Nanobody substitutions against a CENP-V/GFA domain protein

An arginine stands out among the largely nonpolar strand residues of the site considered here. It belongs to the target, a CENP-V/GFA domain-containing protein from Sandarakinorhabdus, and the binder is a 112-residue nanobody. All structures and binding effects below are computed, and only experiments could confirm them.

Target sequence: MAGLGNGGGMNRHGQCLCGAVRVVLAAEPAMVNMCHCADCQRRSGSPFGMAVWLAESDVAISGETRAFDHASDKGRALTNRFCPRCGSTICYTAAINPGLIAIPAGLFADPDTPPPLRSVFEERRHKWVAVPDGTVRLPRGRDG

Starting nanobody: EVQLVESGGGLVQAGGSLRLSCVASGIMMWPAPHAWYRQPPGNERDWVATIGTLFVIFADSVKGRFTVSRDNAKNTLYLQMNSLEPEDTATYYCWDLSMIIWGQGTLVTVSS

Predicted complex (target, then binder):
Amino acid sequence: MAGLGNGGGMNRHGQCLCGAVRVVLAAEPAMVNMCHCADCQRRSGSPFGMAVWLAESDVAISGETRAFDHASDKGRALTNRFCPRCGSTICYTAAINPGLIAIPAGLFADPDTPPPLRSVFEERRHKWVAVPDGTVRLPRGRDG
Amino acid sequence: EVQLVESGGGLVQAGGSLRLSCVASGIMMWPAPHAWYRQPPGNERDWVATIGTLFVIFADSVKGRFTVSRDNAKNTLYLQMNSLEPEDTATYYCWDLSMIIWGQGTLVTVSS
């Protein structure tokens, strides 16, 4: 079956560990982030998280997911959806970013997934984690 | 050092127009999504619009009156505000989706 976005090129397909939940991207990710914050480390179970961000309307999710709502340290509302059979995180949204959705990059299990554009919360990066050349590195934002 | 600097705010009569600018330095805006927010006096910060490479989405309160664009060569995000209403009075901020930083903002005051 042909991909959707002619200019951006290809549908990307992802799934949870058990395969009960599937994700299809109808557009290229607007951005790929490498994030070292505590939430991303805990969510992924990894020294950092990797997520692709795009318009929610460009993502198709099939299968049952369950939500876990929580607030960040600054009170920003976050919703994580996961597969209830295997626990894989499927996507997450933040109230501060309406209409956008994050998909963990690992769901695609594809070495051709685009590299990160940004590496954020670098102040919490593990010393031995390398960041790809060309990635813009940010310690954290101003919360003034 | 990464900075986002908003400008172009001011006093305008209801029904008028303003164009706000947000210049980024220390980081390229394209292709990351960027957004406009506003904070009315004494109120919480509200989302206005988000622009990505292939989409623009708006809050319902500004649809049809506001447009967003960016000039990648100038590393600048724009908010064109038309048909301004007193309820649009706020400090306007730009935001890079991948970052958690805010600029200083630019004040827009719409008088009746």
């Amino acid at each position: 079956m042909a991909g959707l976005g002619n200019g951006g090129g290809m549908n990307r397909h992802g799934q949870c560990l058990c395969g009960a939940v599937r994700v299809v991207l109808a557009a290229e990710p607007a951005m790929v982030n490498m994030c070292h914050c505590a939430d991303c480390q805990r969510r992924s179970g990894s020294p950092f998280g990797m997520a692709v961000w795009l318009a929610e309307s460009d993502v198709a999710i099939s299968g049952e997911t369950r939500a876990f709502d929580h607030a960040s340290d600054k009170g920003r509302a976050l919703t994580n959806r996961f597969c209830p059979r295997c626990g894989s995180t499927i996507c997450y949204t933040a109230a501060i970013n309406p209409g956008l959705i994050a998909i963990p990059a690992g769901l695609f299990a594809d070495p051709d997934t685009p590299p990160p554009l940004r590496s954020v919360f670098e102040e919490r990066r593990h010393k031995w984690v390398a960041v790809p050349d060309g990635t813009v590195r940010l310690p954290r934002g101003r919360d003034g | 050092e990464v900075q986002l600097v908003e400008s172009g705010g001011g006093l305008v009569q209801a029904g008028g127009s303003l164009r706000l600018s947000c210049v980024a330095s220390g980081i390229m805006m394209w292709p990351a999504p960027h957004a406009w927010y506003r904070q009315p006096p004494g109120n919480e910060r509200d989302w206005v619009a988000t622009i990505g490479t292939l989409f623009v989405i708006f809050a319902d309160s500004v649809k049809g009156r506001f447009t967003v664009s960016r000039d990648n060569a100038k590393n600048t995000l724009y908010l064109q505000m038309n048909s301004l209403e007193p309820e649009d009075t706020a400090t306007y901020y730009c935001w890079d989706l991948s970052m958690i930083i805010w600029g200083q903002g630019t004040l827009v005051t719409v008088s009746s």

Numbering is sequential along each chain and follows no antibody scheme. At the start, that arginine, target Arg118, is met by both CDR1 and CDR3, while CDR2 lies against target Ala55, Gly99 and Leu100. Every substitution is made in the binder, on the running best.

Candidate 1. Annotation for Pro33Met, His34Ala, Ile100Leu and Ile101Val: predicted to be strongly affinity-reducing. In the starting design, CDR1 Pro33 rests on target Ala30 and Met31, and CDR3 Ile100 on target Phe121; the other replaced residues only graze the target. The variant cannot be placed reliably, perhaps because CDR1 depends on the rigid proline.

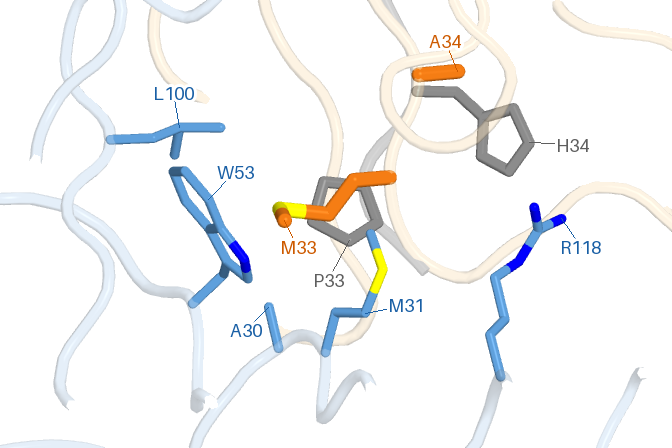
Pro33Met and His34Ala with target Ala30, Met31, Trp53, Leu100 and Arg118; old side chains are gray, new ones orange and target residues blue. These views use one predicted model apiece and draw its polar contacts as dashes; some don't hold up in repeat predictions, and the text doesn't count them.

Candidate 2. Re: Ala32Ser, Leu97Ile and Ile100Lys, the binder is modelled to hold the target far more loosely. CDR3 Leu97 originally contacts target Asn97 and Leu100, while CDR1 Ala32 is peripheral. No dependable complex emerges. Lysine puts a charge where isoleucine met target Phe121, a possible cost.

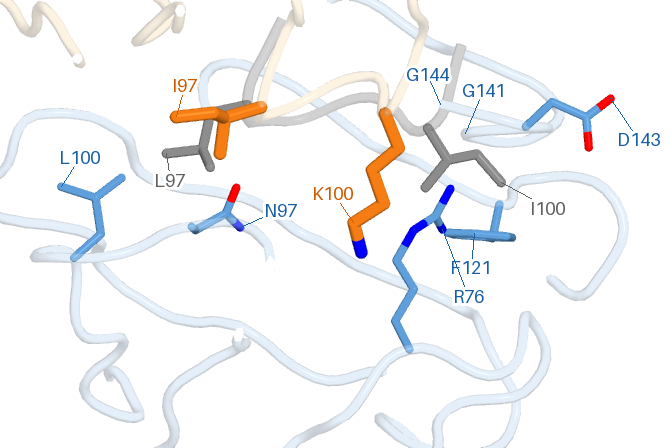
Ile100Lys and Leu97Ile with target Asn97, Leu100 and Phe121.

Candidate 3. Ile27Pro, Trp95Tyr and Ser98Asn are expected to lower affinity sharply. They remove CDR1 Ile27 from target Arg118, Val136 and Leu138, CDR3 Trp95 from target Ile96, and CDR3 Ser98 from target Met31 and a hydrogen bond with Arg118. With no trustworthy model of the variant, these losses cannot be weighed separately.

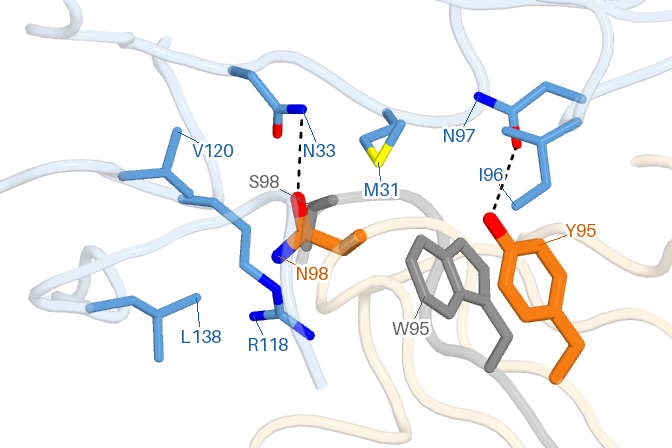
Ser98Asn and Trp95Tyr with target Met31, Ile96 and Arg118.

Candidate 4. Annotation for Pro33Asn, Ser98Leu and Ile100Ser: a large predicted loss of affinity. Polar side chains replace nonpolar ones that met target Ala30, Met31 and Phe121, and leucine lacks the hydroxyl that serine can offer target Arg118. The binding mode is unresolved, so no single substitution can be blamed.

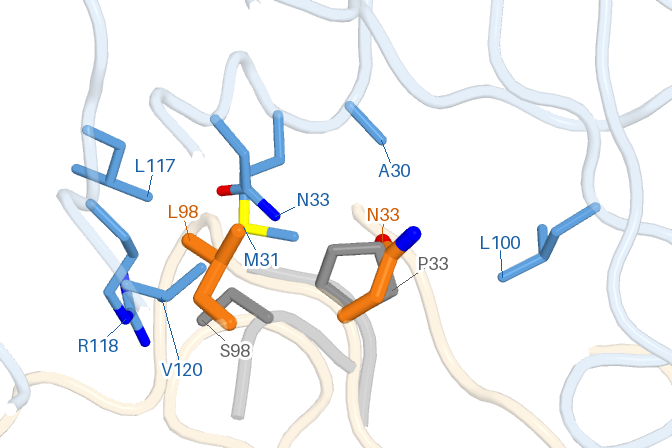
Ser98Leu and Pro33Asn, laid onto the earlier design's pose, with target Ala30, Met31 and Arg118.

Candidate 5. Re: Pro33Ile, Phe55Met, Asp96Gln and Ile100Gln, predicted binding is much weaker. Neutral glutamine cannot keep the salt bridge from CDR3 Asp96 to target Arg118, and CDR2 gives up the ring that covers target Ala55 and Leu100. The variant finds no convincing placement, and the starting design remains the running best.

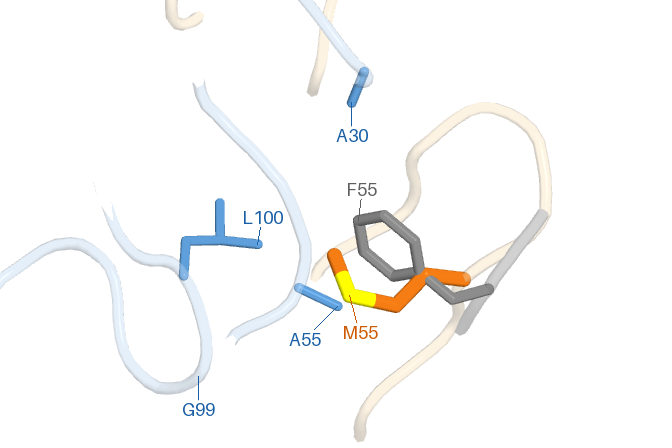
Phe55Met, laid onto the earlier design's pose, with target Ala55 and Leu100.

Candidate 6. Met29Arg, Thr53Gly, Leu97Phe and Ser98Leu are expected to raise affinity. The binder shifts on the target. Its Phe97 keeps target Leu100 and reaches Met31 and Trp53 in place of Asn97, while its Leu98 extends the serine's contacts to target Leu117 and Val136. Both hydrogen-bond to target Arg118 through their backbones. In CDR1, where Met29 only brushed the target, Arg29 lies along target Leu117 and Val136 and hydrogen-bonds to the backbone of Gly134. CDR2 position 53 has no lasting contact either way.

Binder Ile27 and Pro31 lose contacts, while Met99 and Ile100 gain some. Fuller burial of the nonpolar strand surface plausibly explains the gain, though Ser98Leu also appeared in candidate 4, so context matters. All four substitutions carry forward in the new running best.

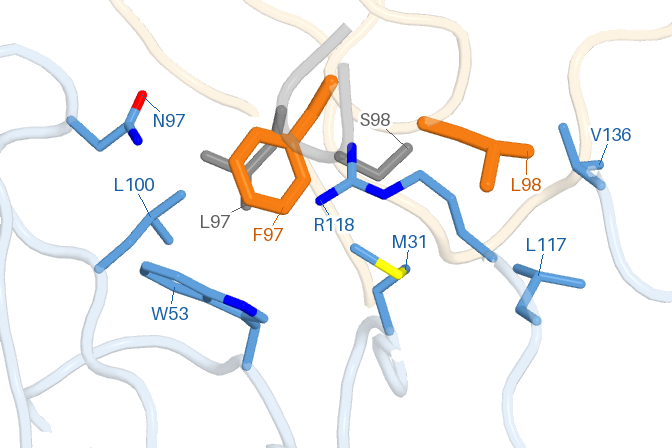
Ser98Leu and Leu97Phe with target Met31, Trp53, Leu100, Leu117, Arg118 and Val136.

Candidate 7. Annotation for Arg29Phe, Trp95Asp, Leu98Lys and Met99Ile: computed to be strongly affinity-reducing. Phenylalanine cannot supply the side-chain hydrogen bond to target Gly134, and lysine brings a positive charge to the greasy patch beside target Arg118. Binder Trp95, now against target Arg142, and Met99, against Val136, are also lost. No reliable complex is available to test these explanations.

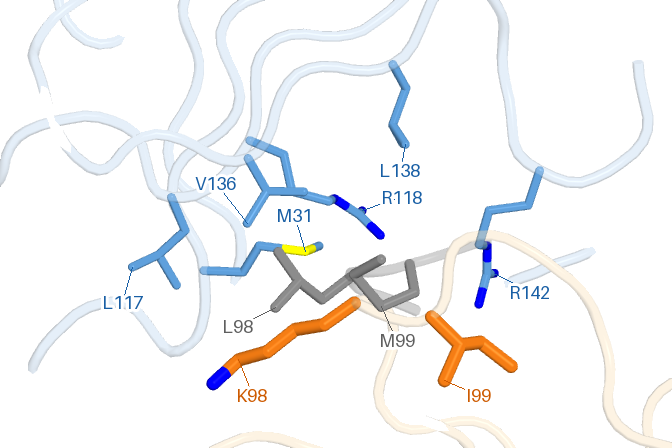
Leu98Lys and Met99Ile with target Met31, Leu117, Arg118 and Val136.

Candidate 8. Re: Arg29Tyr, Pro33Trp and Phe97Tyr, the binder is predicted to hold the target more loosely. Binder Tyr29 keeps target Val136 but loses Leu117 and the bond to Gly134. Binder Tyr97 retains target Leu100 and the backbone bond to Arg118, but leaves Met31 and Trp53. Binder Trp33 trades target Ala30 for Met31, Trp53, Leu54 and Leu100, so the two rings may be competing for one surface.

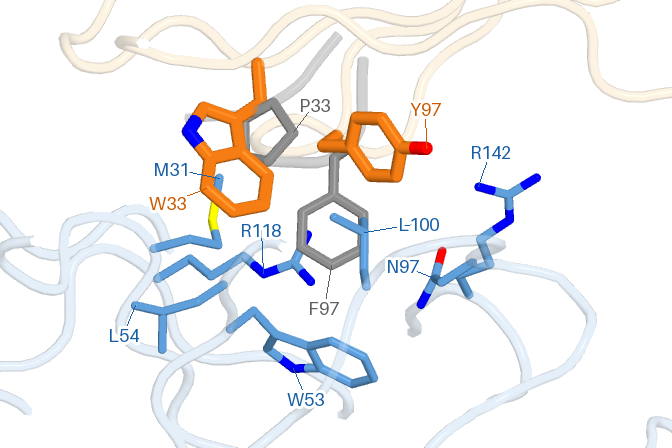
Phe97Tyr and Pro33Trp with target Met31, Trp53, Leu54, Leu100 and Arg118.

Candidate 9. Gly53Pro, Phe55Ser and Ile57Asn, all in CDR2, are expected to lower affinity greatly. Binder Pro53 gains a contact with target Ala27. Binder Ser55 leaves target Ala55 and Leu100 to hydrogen-bond with target Ser57 and Asp58. Binder Asn57 stays against target Gly99 and adds bonds to its backbone and to target Ser57. Exposed hydrogen bonds compete with water, so they may not repay the nonpolar cover lost with the phenylalanine.

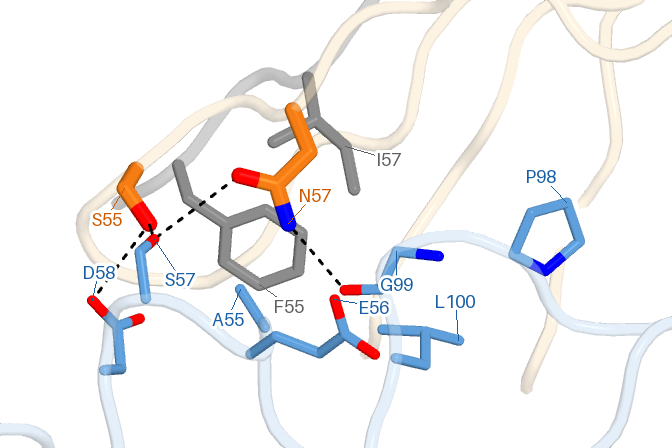
Phe55Ser and Ile57Asn with target Ala55, Ser57, Asp58, Gly99 and Leu100.

Candidate 10. Annotation for Ala32Leu, Phe55Val and Leu98Glu: a steep predicted fall in affinity. In the running best, binder Ala32 shares a backbone hydrogen bond with target Ala30, a close approach that leucine might crowd. Valine offers less cover for target Ala55 and Leu100, and glutamate, despite nearby target Arg118, seems ill suited to Met31, Leu117 and Val136. The variant's placement is uncertain.

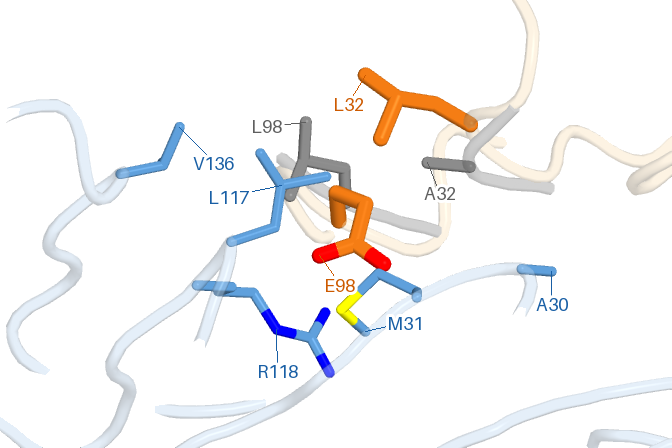
Leu98Glu and Ala32Leu, laid onto the earlier design's pose, with target Ala30, Met31, Leu117, Arg118 and Val136.

Candidate 11. Re: Pro31Tyr, Pro33Leu, Phe97Ser and Leu98Gln, modelled binding is far looser. Both CDR1 prolines against target Ala30 disappear, and the CDR3 pair covering target Met31 and its neighbors turns polar. Either a floppier loop or lost burial could explain why no credible complex forms.

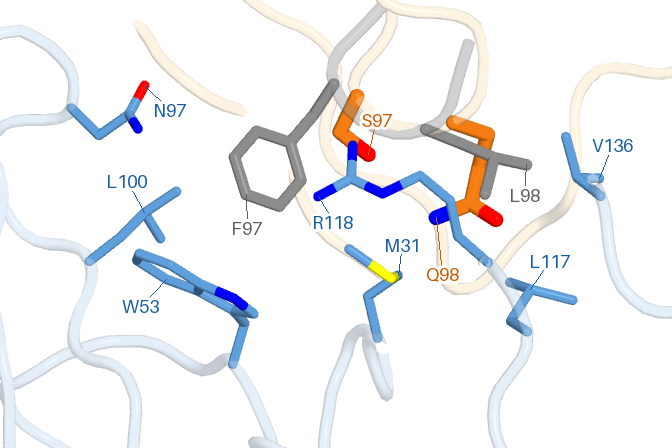
Leu98Gln and Phe97Ser, laid onto the earlier design's pose, with target Met31, Trp53, Leu100, Leu117 and Val136.

Candidate 12. Arg29Ile, Leu54Phe, Phe97Gly and Leu98Ile are expected to lower affinity. The binder repositions, with Ile29 out of steady contact and CDR2 Phe54 just skimming target Glu28. Binder Gly97 makes only a backbone bond to target Asn97. Binder Ile98 settles on target Met31, Asn33 and Trp53, leaving Leu117, Arg118 and Val136. It appears to fill part of the ring's vacancy at the expense of its own patch.

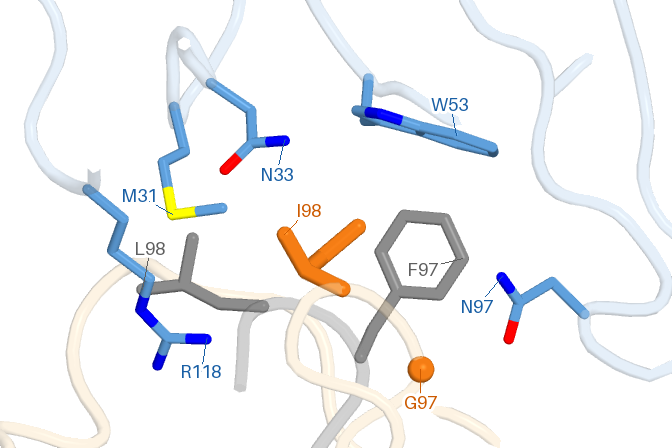
Leu98Ile and Phe97Gly, with the old binder laid onto the new pose, beside target Met31, Asn33, Trp53, Asn97 and Arg118.

Candidate 13. Annotation for Pro31Trp, Pro33Trp, Trp95Glu and Met99Val: predicted to be heavily affinity-reducing. Binder Trp31 loses target Ala30, and Val99 hardly reaches target Val136. Binder Glu95 forms a salt bridge with target Arg142, and Trp33 spreads over target Ala30, Met31, Trp53 and Leu100. However, binder Phe97 loses target Trp53, and Leu98 loses its backbone bond to target Arg118. As in candidate 8, tryptophan at 33 may be displacing CDR3.

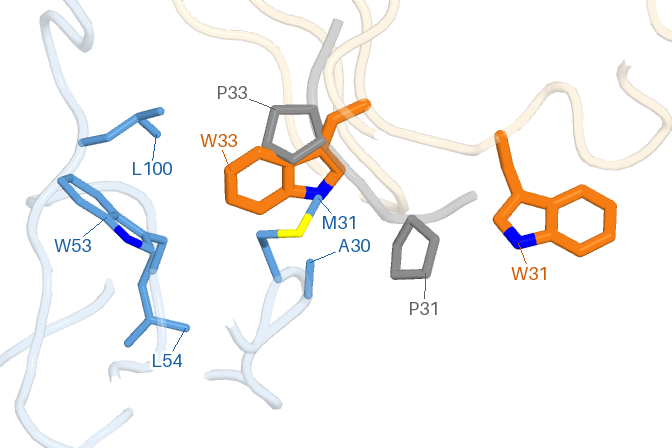
Pro33Trp and Pro31Trp with target Ala30, Met31, Trp53 and Leu100.

Candidate 14. Re: Pro31Phe, Phe55Asn and Phe97Ile, the computed grip on the target is much weaker. The proline beside target Ala30 goes, along with both rings touching target Leu100. Isoleucine is nonpolar but probably too short to span target Met31, Trp53 and Leu100, although no well-defined complex shows this.

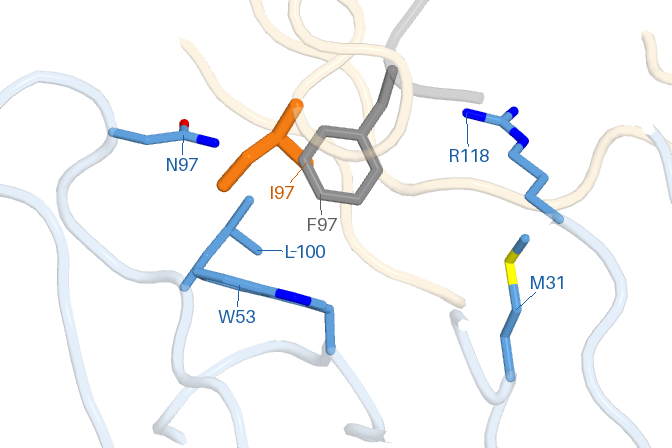
Phe97Ile with target Met31, Trp53 and Leu100.

Candidate 15. Arg29Gln, Phe55Trp and Ile57Thr are expected to lower affinity substantially. Glutamine may fall short of target Gly134, tryptophan changes the fit against target Ala55 and Leu100, and threonine offers target Gly99 less nonpolar surface. The variant cannot be positioned with confidence, so the cause stays open.

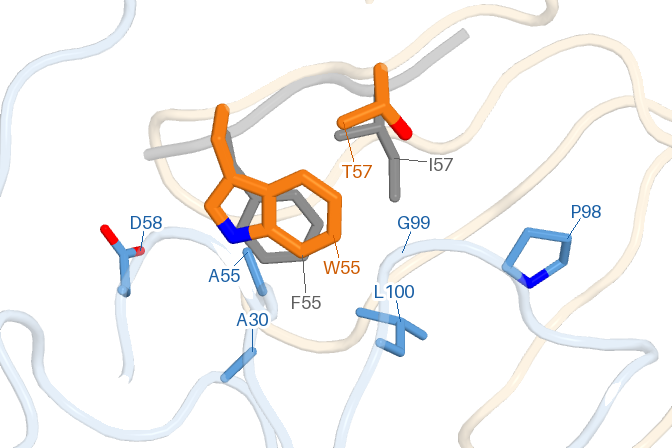
Phe55Trp and Ile57Thr with target Ala55, Gly99 and Leu100.

Candidate 16. Annotation for Gly52Ile, Leu54Gly and Phe55Ser: predicted to be affinity-enhancing. In CDR2, where Gly52 made no steady contact, Ile52 nestles against target Ala30, Leu54, Ala55 and Leu100. Binder position 54 remains uninvolved, and Ser55 hydrogen-bonds to target Asp58. The contrast with candidate 9 suggests that serine works when another residue takes over the phenylalanine's nonpolar role, though no substitution is tested alone.

Elsewhere, binder Ile57 gains target Ala55, Pro33 moves from target Ala30 to Met31, and Phe97 exchanges target Trp53 for packing against Arg118. Framework Tyr37 loses its bond to the backbone of target Ile96. All three substitutions are kept.

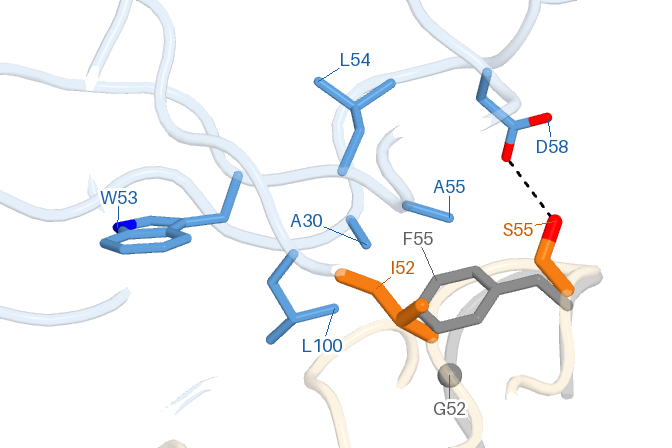
Gly52Ile and Phe55Ser with target Ala30, Leu54, Ala55, Asp58 and Leu100.

Candidate 16 is the best design overall, with a confidently modelled interface and far better predicted binding than the start. It carries Met29Arg, Gly52Ile, Thr53Gly, Leu54Gly, Phe55Ser, Leu97Phe and Ser98Leu.

Final nanobody: EVQLVESGGGLVQAGGSLRLSCVASGIMRWPAPHAWYRQPPGNERDWVATIIGGSVIFADSVKGRFTVSRDNAKNTLYLQMNSLEPEDTATYYCWDFLMIIWGQGTLVTVSS

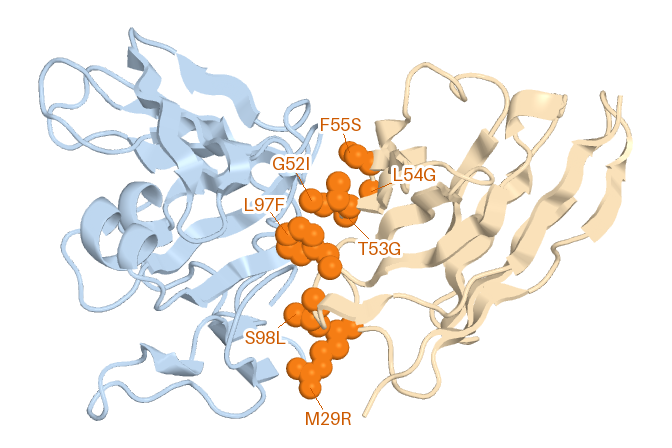
The final complex, with the target pale blue, the binder pale orange and side chains that differ from the start as orange spheres.

For this target, the predictions favor a nonpolar center with polar contacts at its edges. In CDR3, that means phenylalanine at 97 over target Met31 and Leu100, with a backbone bond to Arg118, and leucine at 98 against target Met31, Leu117 and Val136. Binder Met99 and Ile100 extend the cover to target Val136 and Leu138. In CDR2, Ile52 and Ile57 cover the region around target Ala55. At the edges, binder Arg29 bonds to target Gly134 and Ser55 to target Asp58, while binder Tyr37 and Trp95 meet target Arg142 and Trp47 meets target Pro98.

The predictions disfavor replacing binder Pro31, Pro33, Trp95 or Arg29, putting charged or polar side chains in place of Phe97 and Leu98, and uncovering target Ala55 and Leu100. Since every candidate combines substitutions, these preferences are inferences from groups of changes, and they suggest that new hydrogen bonds or salt bridges do not make up for disturbed nonpolar packing.